The nanobody covers a surface of its target, a PemK/MazF family toxin from a type II toxin-antitoxin system of Verrucomicrobiota, that is made of a short strand, the loops on either side and one face of a helix. Small hydrophobic residues and prolines lie there among arginines and acidic side chains. Every structure and binding outcome here comes from prediction, and none is measured.

Target sequence: MPLARRGEIWLIDLGFAAKTRPAVVLSVGFSDDERAIVSFVPRTTSVRGTRYEVPHIARGFEPGAFDAQGISGLPSAKLIRKLGGVEPAVLAAVEDSVRRWLGLA

Starting nanobody: EVQLVESGGGLVQPGGSLTLSCAASGSVSGILATAWYRQAPGKKRELVAGISSSGDIGYMDSVKGRFTISRDNAKNSVYLQMNSLRAEDTAVYYCAAFHIGPGNPRWYWGQGTLVTVSS

Predicted starting complex, target first:
């Protein structure tokens, strides 16, 4: 099973209705005695420009944003394939938006 | 603080062309991306095209091949060339910049410029 790393963009199987969506991984790696889960922020092309959306303009993608309000966790087996990675500035902005959404310092 | 001023909206016939301009001032070095959004009456605002600070460009599918976004760094300006306009392109067009300077990342918005495509 491929090990997803922070800042990588993966296509994720969201389950019901065979829906898949790109997302940026935020979680660190897990060991054998930990749960096989990834935490991620989904990418949307239905961008509204909210303070919790981080724009993502990149080759190979329709313009979109990572929506920090949608931060979620799924078994790592739901990761389908790697689509790329984000630039460090984008990752930092996503992290900050999640922090603000969750009310963390 | 970023200020954005749009211009170039107006009335145009179907199949016509229009160029929108967005001039940015203030703390422009912190801008991660500049984008054009549009909002038609009764519809949610949607991202039309964007250009990143590294120069990557993207378009929503319905405008691809018809619209061109460009940037003139000397003028701190971003442009949207709209060709082959259709009635469904009628909307208020907003320039927006996503800024990652000191403090929280946030969007800055222009006032909007109306584009009407009508016979």
């Amino acid at each position: 099973m491929p090990l997803a790393r922070r800042g990588e963009i993966w296509l994720i199987d969201l389950g019901f209705a065979a829906k898949t969506r790109p997302a940026v991984v935020l979680s660190v790696g897990f060991s054998d005695d930990e749960r096989a889960i990834v935490s991620f922020v989904p990418r949307t092309t239905s961008v509204r420009g909210t303070r919790y959306e981080v724009p993502h303009i990149a080759r190979g993608f329709e313009p979109g944003a990572f929506d920090a309000q949608g931060i979620s966790g799924l078994p790592s087996a739901k990761l389908i394939r790697k689509l790329g990675g984000v630039e460090p500035a984008v990752l930092a902005a996503v992290e900050d938006s999640v922090r603000r959404w969750l009310g963390l310092a | 603080e970023v200020q954005l001023v749009e211009s170039g909206g107006g009335l145009v016939q179907p199949g016509g062309s229009l160029t929108l301009s967005c001039a940015a001032s203030g703390s422009v070095s912190g801008i991660l991306a500049t984008a054009w959004y549009r909002q038609a009456p009764g519809k949610k605002r949607e991202l039309v095209a964007g250009i990143s600070s590294s120069g990557d460009i993207g378009y929503m599918d319905s405008v691809k091949g018809r619209f061109t976004i460009s940037r003139d760094n000397a003028k701190n300006s971003v442009y949207l060339q709209m060709n082959s306009l259709r009635a469904e392109d009628t909307a208020v067009y907003y320039c927006a910049a996503f800024h990652i300077g000191p403090g929280n990342p946030r969007w800055y918005w222009g006032q909007g410029t109306l584009v009407t495509v009508s016979s």

Numbering is sequential along each chain and follows no antibody scheme. At the start, the binder's CDR3 rests on the target's Gly49, Val54, Pro55, Asp96 and Arg100. CDR1 meets target Pro55 and Val90, CDR2 reaches Ala58 and Glu87, and the framework lies against the loops around Val47 and Pro63. Each design is made from, and compared with, the template, meaning the best design so far.

## Design 1: G50E+D56I+Y59W

G50E+D56I+Y59W gives a far poorer predicted binder. In the template's CDR2, Gly50 grazes target Ile57, Asp56 rests on target Ala58, and Tyr59 skims target Glu62 and Pro63. The variant cannot be placed reliably on the target. Glutamate may bring too much bulk and charge beside a hydrophobic residue, but the three substitutions cannot be separated.

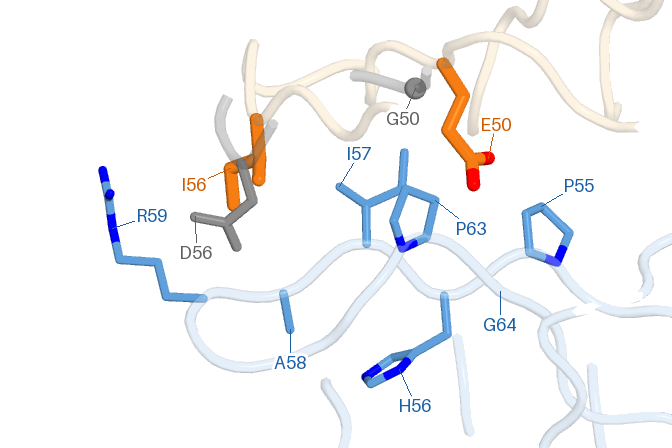
D56I and G50E are shown near target Ile57, Ala58 and Pro63, with old side chains gray, new ones orange and target residues blue. Throughout, dashed lines are the polar contacts of just the one model drawn; the text counts only contacts that most of the models share.

## Design 2: I57T

With I57T, predicted binding is about the same, so the template stays. This CDR2 residue only brushes the target's own Ile57, as either isoleucine or the more polar threonine, which suggests that little depends on its hydrophobic bulk.

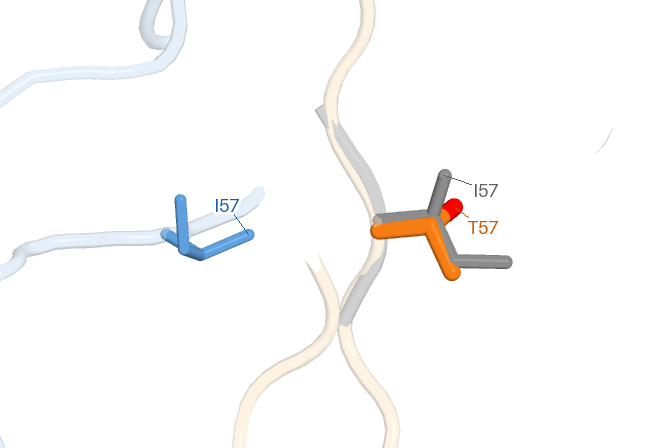
The binder's I57T is shown beside target Ile57.

## Design 3: P105W

P105W makes a poorer predicted binder. Pro105 in CDR3 sits against Asp96 of the target helix, and tryptophan keeps that contact while also reaching Ala92 and Ala93. The wider contact does not explain the decline; perhaps proline's ring helps hold the loop in shape.

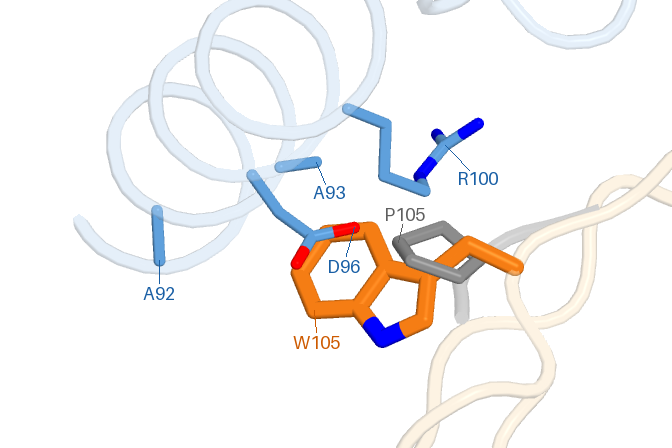
P105W is shown with target Ala92, Ala93, Asp96 and Arg100.

## Design 4: N104V

N104V leaves predicted binding essentially unchanged and is not kept. Polar asparagine and nonpolar valine both lean on target Arg100, so this CDR3 contact appears indifferent to the amide.

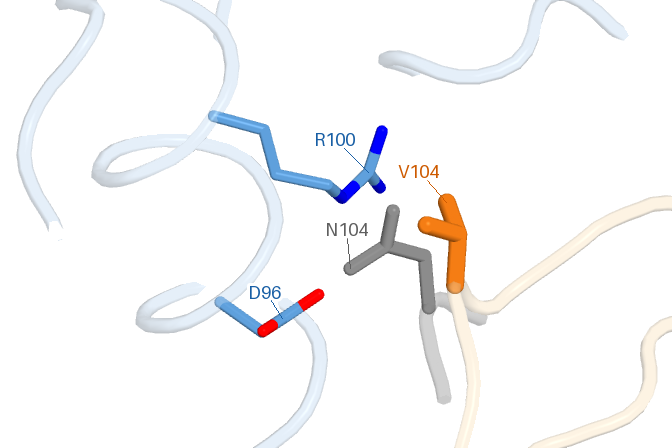
N104V is shown with target Asp96 and Arg100.

## Design 5: F98V

The F98V design is a much poorer predicted binder. Phe98 in CDR3 lays its ring against Val54 and Pro55 of the target strand, and with valine no dependable binding arrangement emerges. A short, branched side chain probably cannot cover this hydrophobic patch.

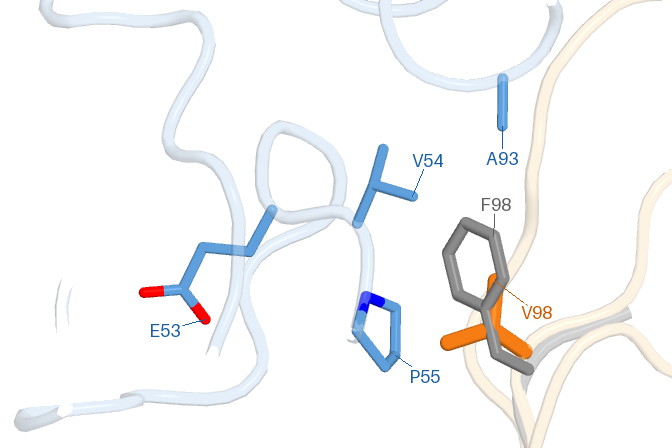
F98V is shown with target Glu53, Val54, Pro55 and Ala93.

## Design 6: N104E

N104E is neither a better nor a poorer predicted binder, and the template stands. Glutamate retains asparagine's packing against target Arg100 and adds a salt bridge to it. The charges are complementary, but the cost of stripping water from them may cancel the gain.

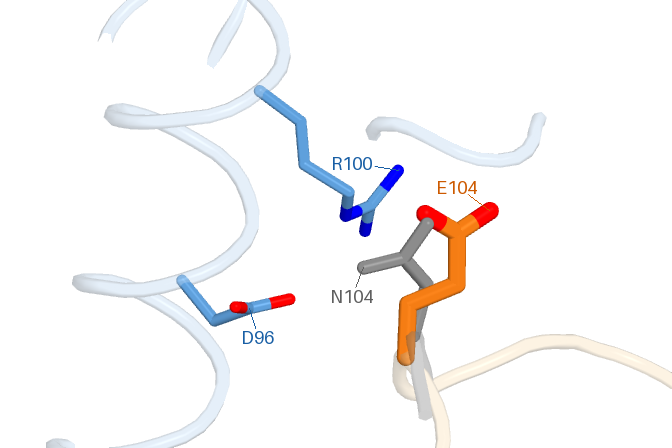
N104E is shown beside target Asp96 and Arg100.

## Design 7: G58W

A far poorer predicted binder results from G58W. Gly58 in CDR2 lightly touches target Ile57 and Pro63, whereas the tryptophan variant has no trustworthy placement. The likely reading is that an indole ring exceeds the room beside this target loop.

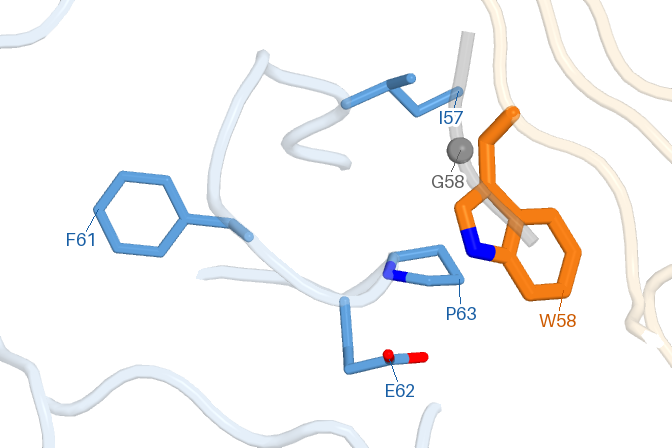
G58W is shown with target Ile57, Phe61, Glu62 and Pro63.

## Design 8: F98Y

F98Y yields a comparable predicted binder and is not carried forward. Tyrosine covers target Val54 and Pro55 as phenylalanine does, although the binder's Trp109 loses its contact with target Gly49. Set beside the valine result, this suggests that the ring matters and an added hydroxyl is tolerated.

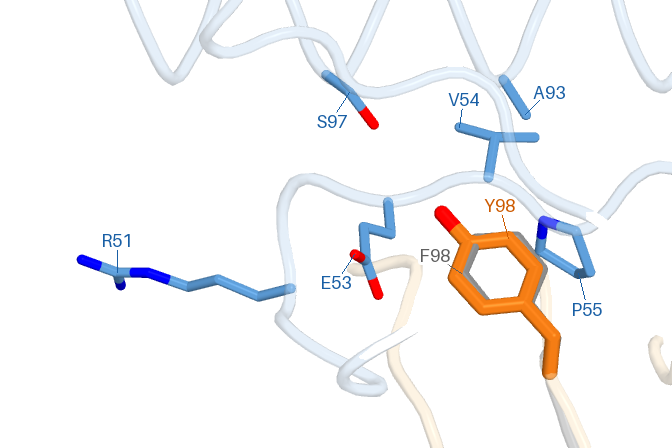
F98Y is shown with target Val54, Pro55, Ala93 and Ser97.

## Design 9: S52Y+F98T+W107N

Together, S52Y+F98T+W107N make a much poorer predicted binder. In the template, Ser52 of CDR2 grazes target Ile57, while Phe98 and Trp107 of CDR3 share target Pro55 and extend to Val54 and Gly49, respectively. The variant's position on the target is uncertain. Losing both aromatic rings is a plausible cause, though no substitution is isolated.

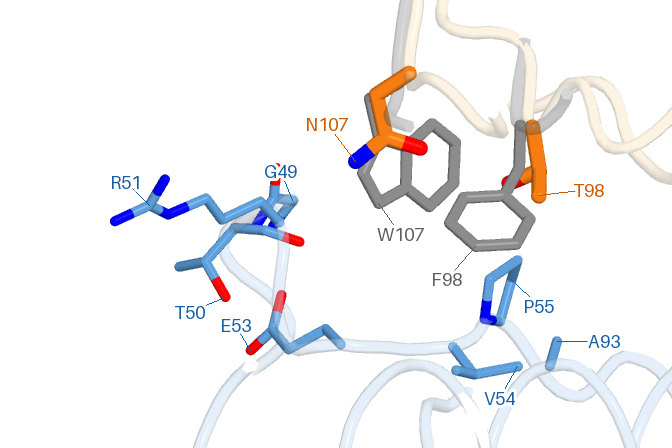
W107N and F98T are laid onto the template's pose, near target Gly49, Val54 and Pro55.

## Design 10: D56G

Predicted binding holds roughly level with D56G, which is not adopted. Glycine removes a CDR2 negative charge near target Glu87, but gives up packing against target Ala58 and only brushes target Ile57. Binder Trp109 also leaves target Gly49. Relief from repulsion may offset the lost packing, or neither may matter much.

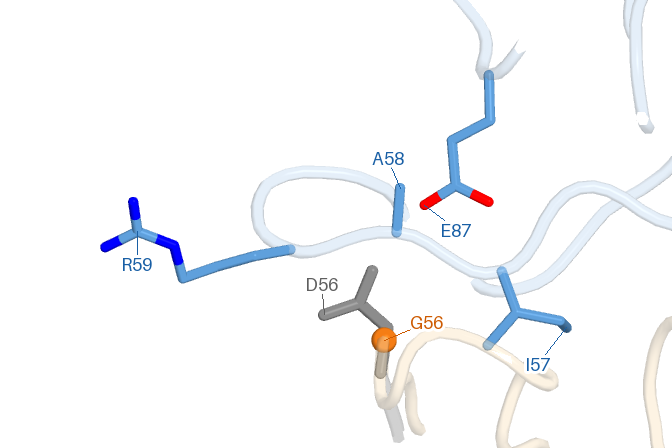
D56G is shown with target Ile57, Ala58, Arg59 and Glu87.

## Design 11: G50N+Y59F+F98H

G50N+Y59F+F98H is a far poorer predicted binder. The template's Gly50 and Tyr59 make only glancing contacts with a target loop, while Phe98 presses on the strand; the new contacts cannot be read reliably. Histidine, smaller and more polar, may suit target Val54 and Pro55 badly, but asparagine crowding the glycine site could also be responsible.

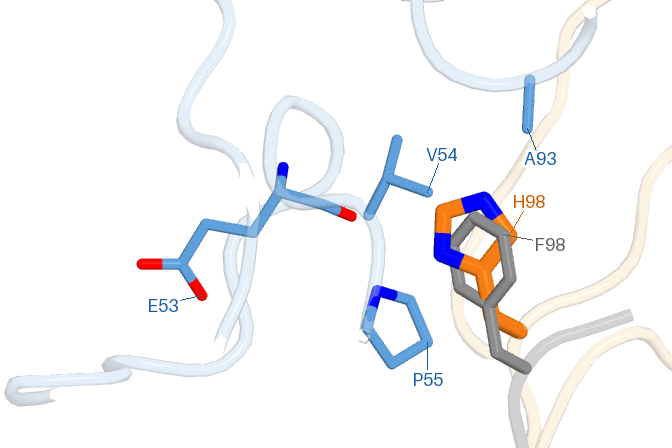
F98H is shown with target Glu53, Val54, Pro55 and Ala93.

## Design 12: G50K+I57V+P105L

Combining G50K+I57V+P105L produces a much poorer predicted binder. Beforehand, binder Gly50 and Ile57 skim target Ile57 and Pro105 rests on target Asp96; afterwards, no convincing complex is predicted. All three designs that replace Gly50 fare badly, hinting at limited space there, but each carries other substitutions, here including the loss of Pro105.

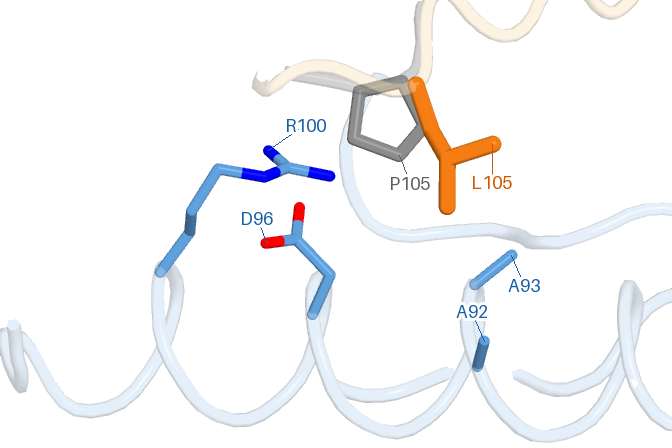
P105L is laid onto the template's pose, near target Ala92, Ala93, Asp96 and Arg100.

## Design 13: G58L

G58L turns the template into a far poorer predicted binder. Where glycine just reaches target Ile57 and Pro63, leucine leaves the nanobody without a well-defined placement. Its hydrophobic character should suit those neighbours, so size is the likelier problem, as with tryptophan.

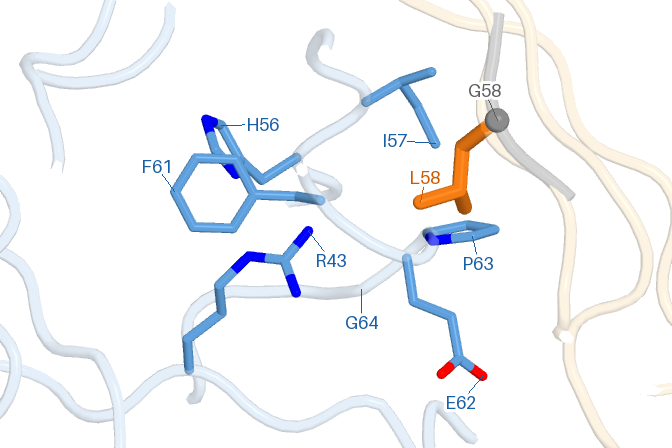
G58L is laid onto the template's pose, near target Ile57, Phe61 and Pro63.

## Design 14: R106N

R106N gives a better predicted binder and becomes the template. Arg106 in CDR3 has no consistent target contact, while asparagine lightly touches target Arg51; binder Trp109 meanwhile loses its packing on target Gly49. Removing a positive charge near a target arginine may ease repulsion, though so faint a contact does not establish the reason.

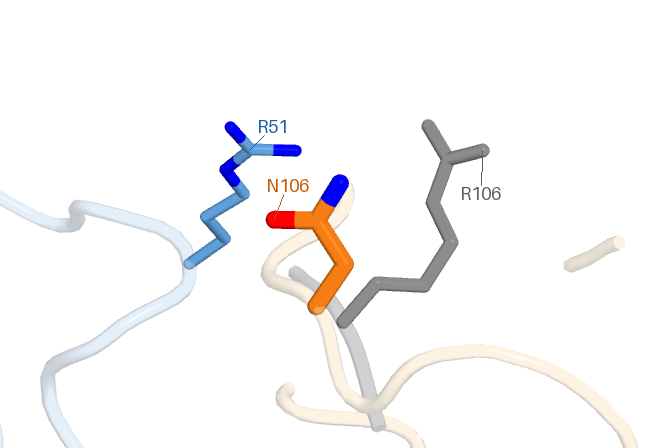
R106N is shown beside target Arg51.

## Design 15: G58A

Adding G58A makes a better predicted binder, and it joins R106N in the template. Glycine's glancing touch on target Ile57 and Pro63 gives way to alanine packed against Pro63. Elsewhere, binder Asp61 settles against target Glu62, and binder Asn104 loses a hydrogen bond that it makes to target Arg100 in the R106N template. A methyl group seems to fill a gap too small for leucine or tryptophan, so a position that rejects large residues can still reward a small one.

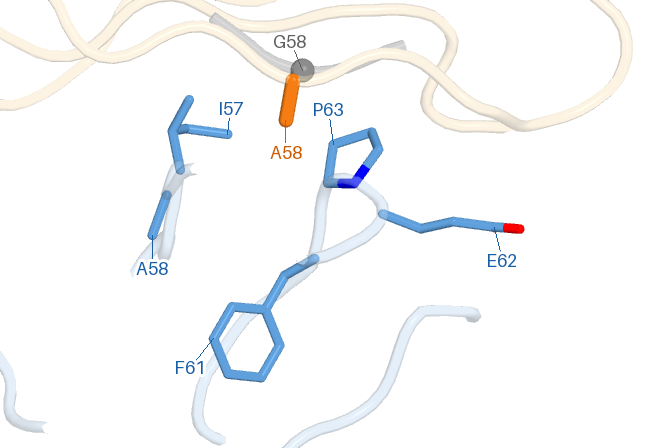
The binder's G58A is shown with target Ile57, Phe61, Glu62 and Pro63.

## Design 16: I57T+Y59M+N104P

I57T+Y59M+N104P is a better predicted binder, and all three substitutions enter the template. Like the residues they replace, Thr57 skims target Ile57, Ala58 and Arg59, and Met59 skims target Glu62 and Pro63. Pro104 sits against target Arg100, which Asn104 only grazes in the preceding template. A proline beside Pro105 may stiffen CDR3 against the helix, but the gain belongs to the set, even though I57T alone was neutral earlier.

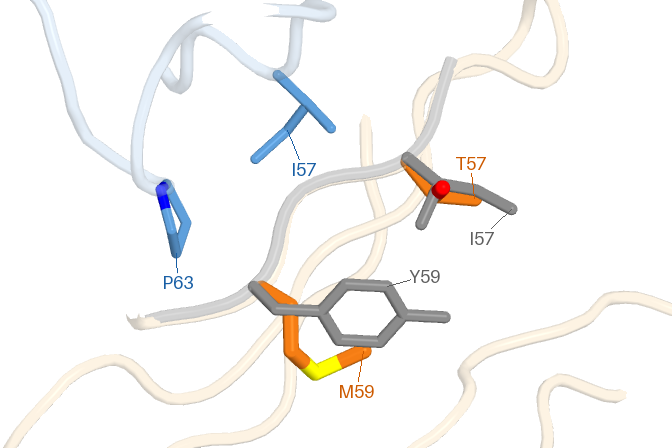
The binder's I57T and Y59M are shown with target Ile57 and Pro63.

## Design 17: F98I

With F98I, the nanobody is a much poorer predicted binder, so Phe98 stays. Isoleucine keeps the contact with target Pro55 but loses Val54. Binder Pro105 also comes off target Arg100, while framework Lys44 approaches the like-charged target Arg48 and Trp109 regains target Gly49. These shifts suggest that the nanobody sits differently without the flat ring, and that hydrophobicity alone is not enough.

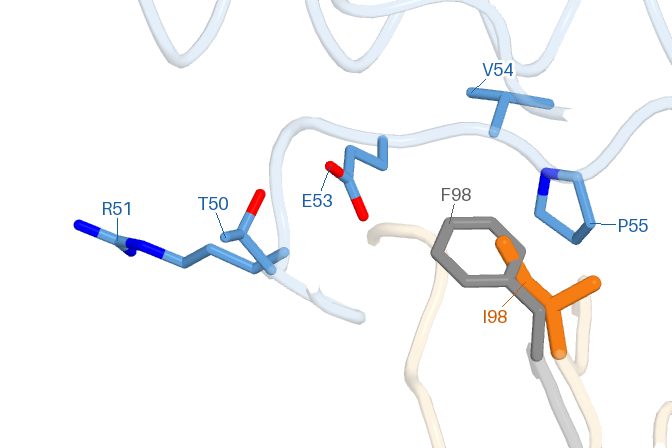
F98I is shown with target Arg51, Glu53, Val54 and Pro55.

## What the predictions favor

The best design overall is design 16, carrying I57T+G58A+Y59M+N104P+R106N. It is a far better predicted binder than the starting nanobody, and its interface is modelled with confidence.

Final nanobody: EVQLVESGGGLVQPGGSLTLSCAASGSVSGILATAWYRQAPGKKRELVAGISSSGDTAMMDSVKGRFTISRDNAKNSVYLQMNSLRAEDTAVYYCAAFHIGPGPPNWYWGQGTLVTVSS

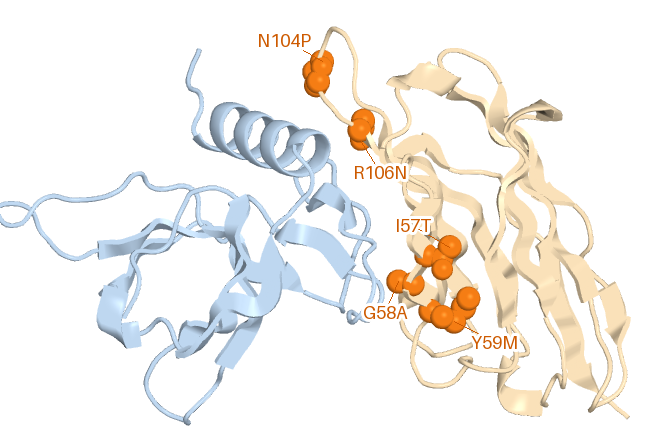
The whole final complex is shown with the target pale blue, the binder pale orange and the side chains that differ from the start as orange spheres.

The predictions favor aromatic cover for the target strand. Binder position 98 does best with phenylalanine or tyrosine over target Val54 and Pro55. Trp107, never changed alone, lies on target Gly49 and Pro55 and hydrogen bonds to the backbone of Thr50 and Glu53. Around them, binder Leu32, Ala33, Tyr37, Leu47 and Ile100 supply hydrophobic packing and Ser54 hydrogen bonds to target Glu87, although none of these is varied.

Against the target loops, the favored binder residues are alanine at 58, facing Pro63, and neutral asparagine at 106, facing Arg51. On the helix, they are proline at 105 and, less certainly, at the tolerant position 104. Binder positions 56 and 57 accept glycine and threonine, respectively, and methionine at 59 is supported only in combination.

The predictions argue against branched aliphatic residues at binder position 98, bulky ones at 58, tryptophan at 105 and, tentatively, replacing Gly50. On this surface, a close fit in size and shape appears to count for more than an extra salt bridge or a larger side chain.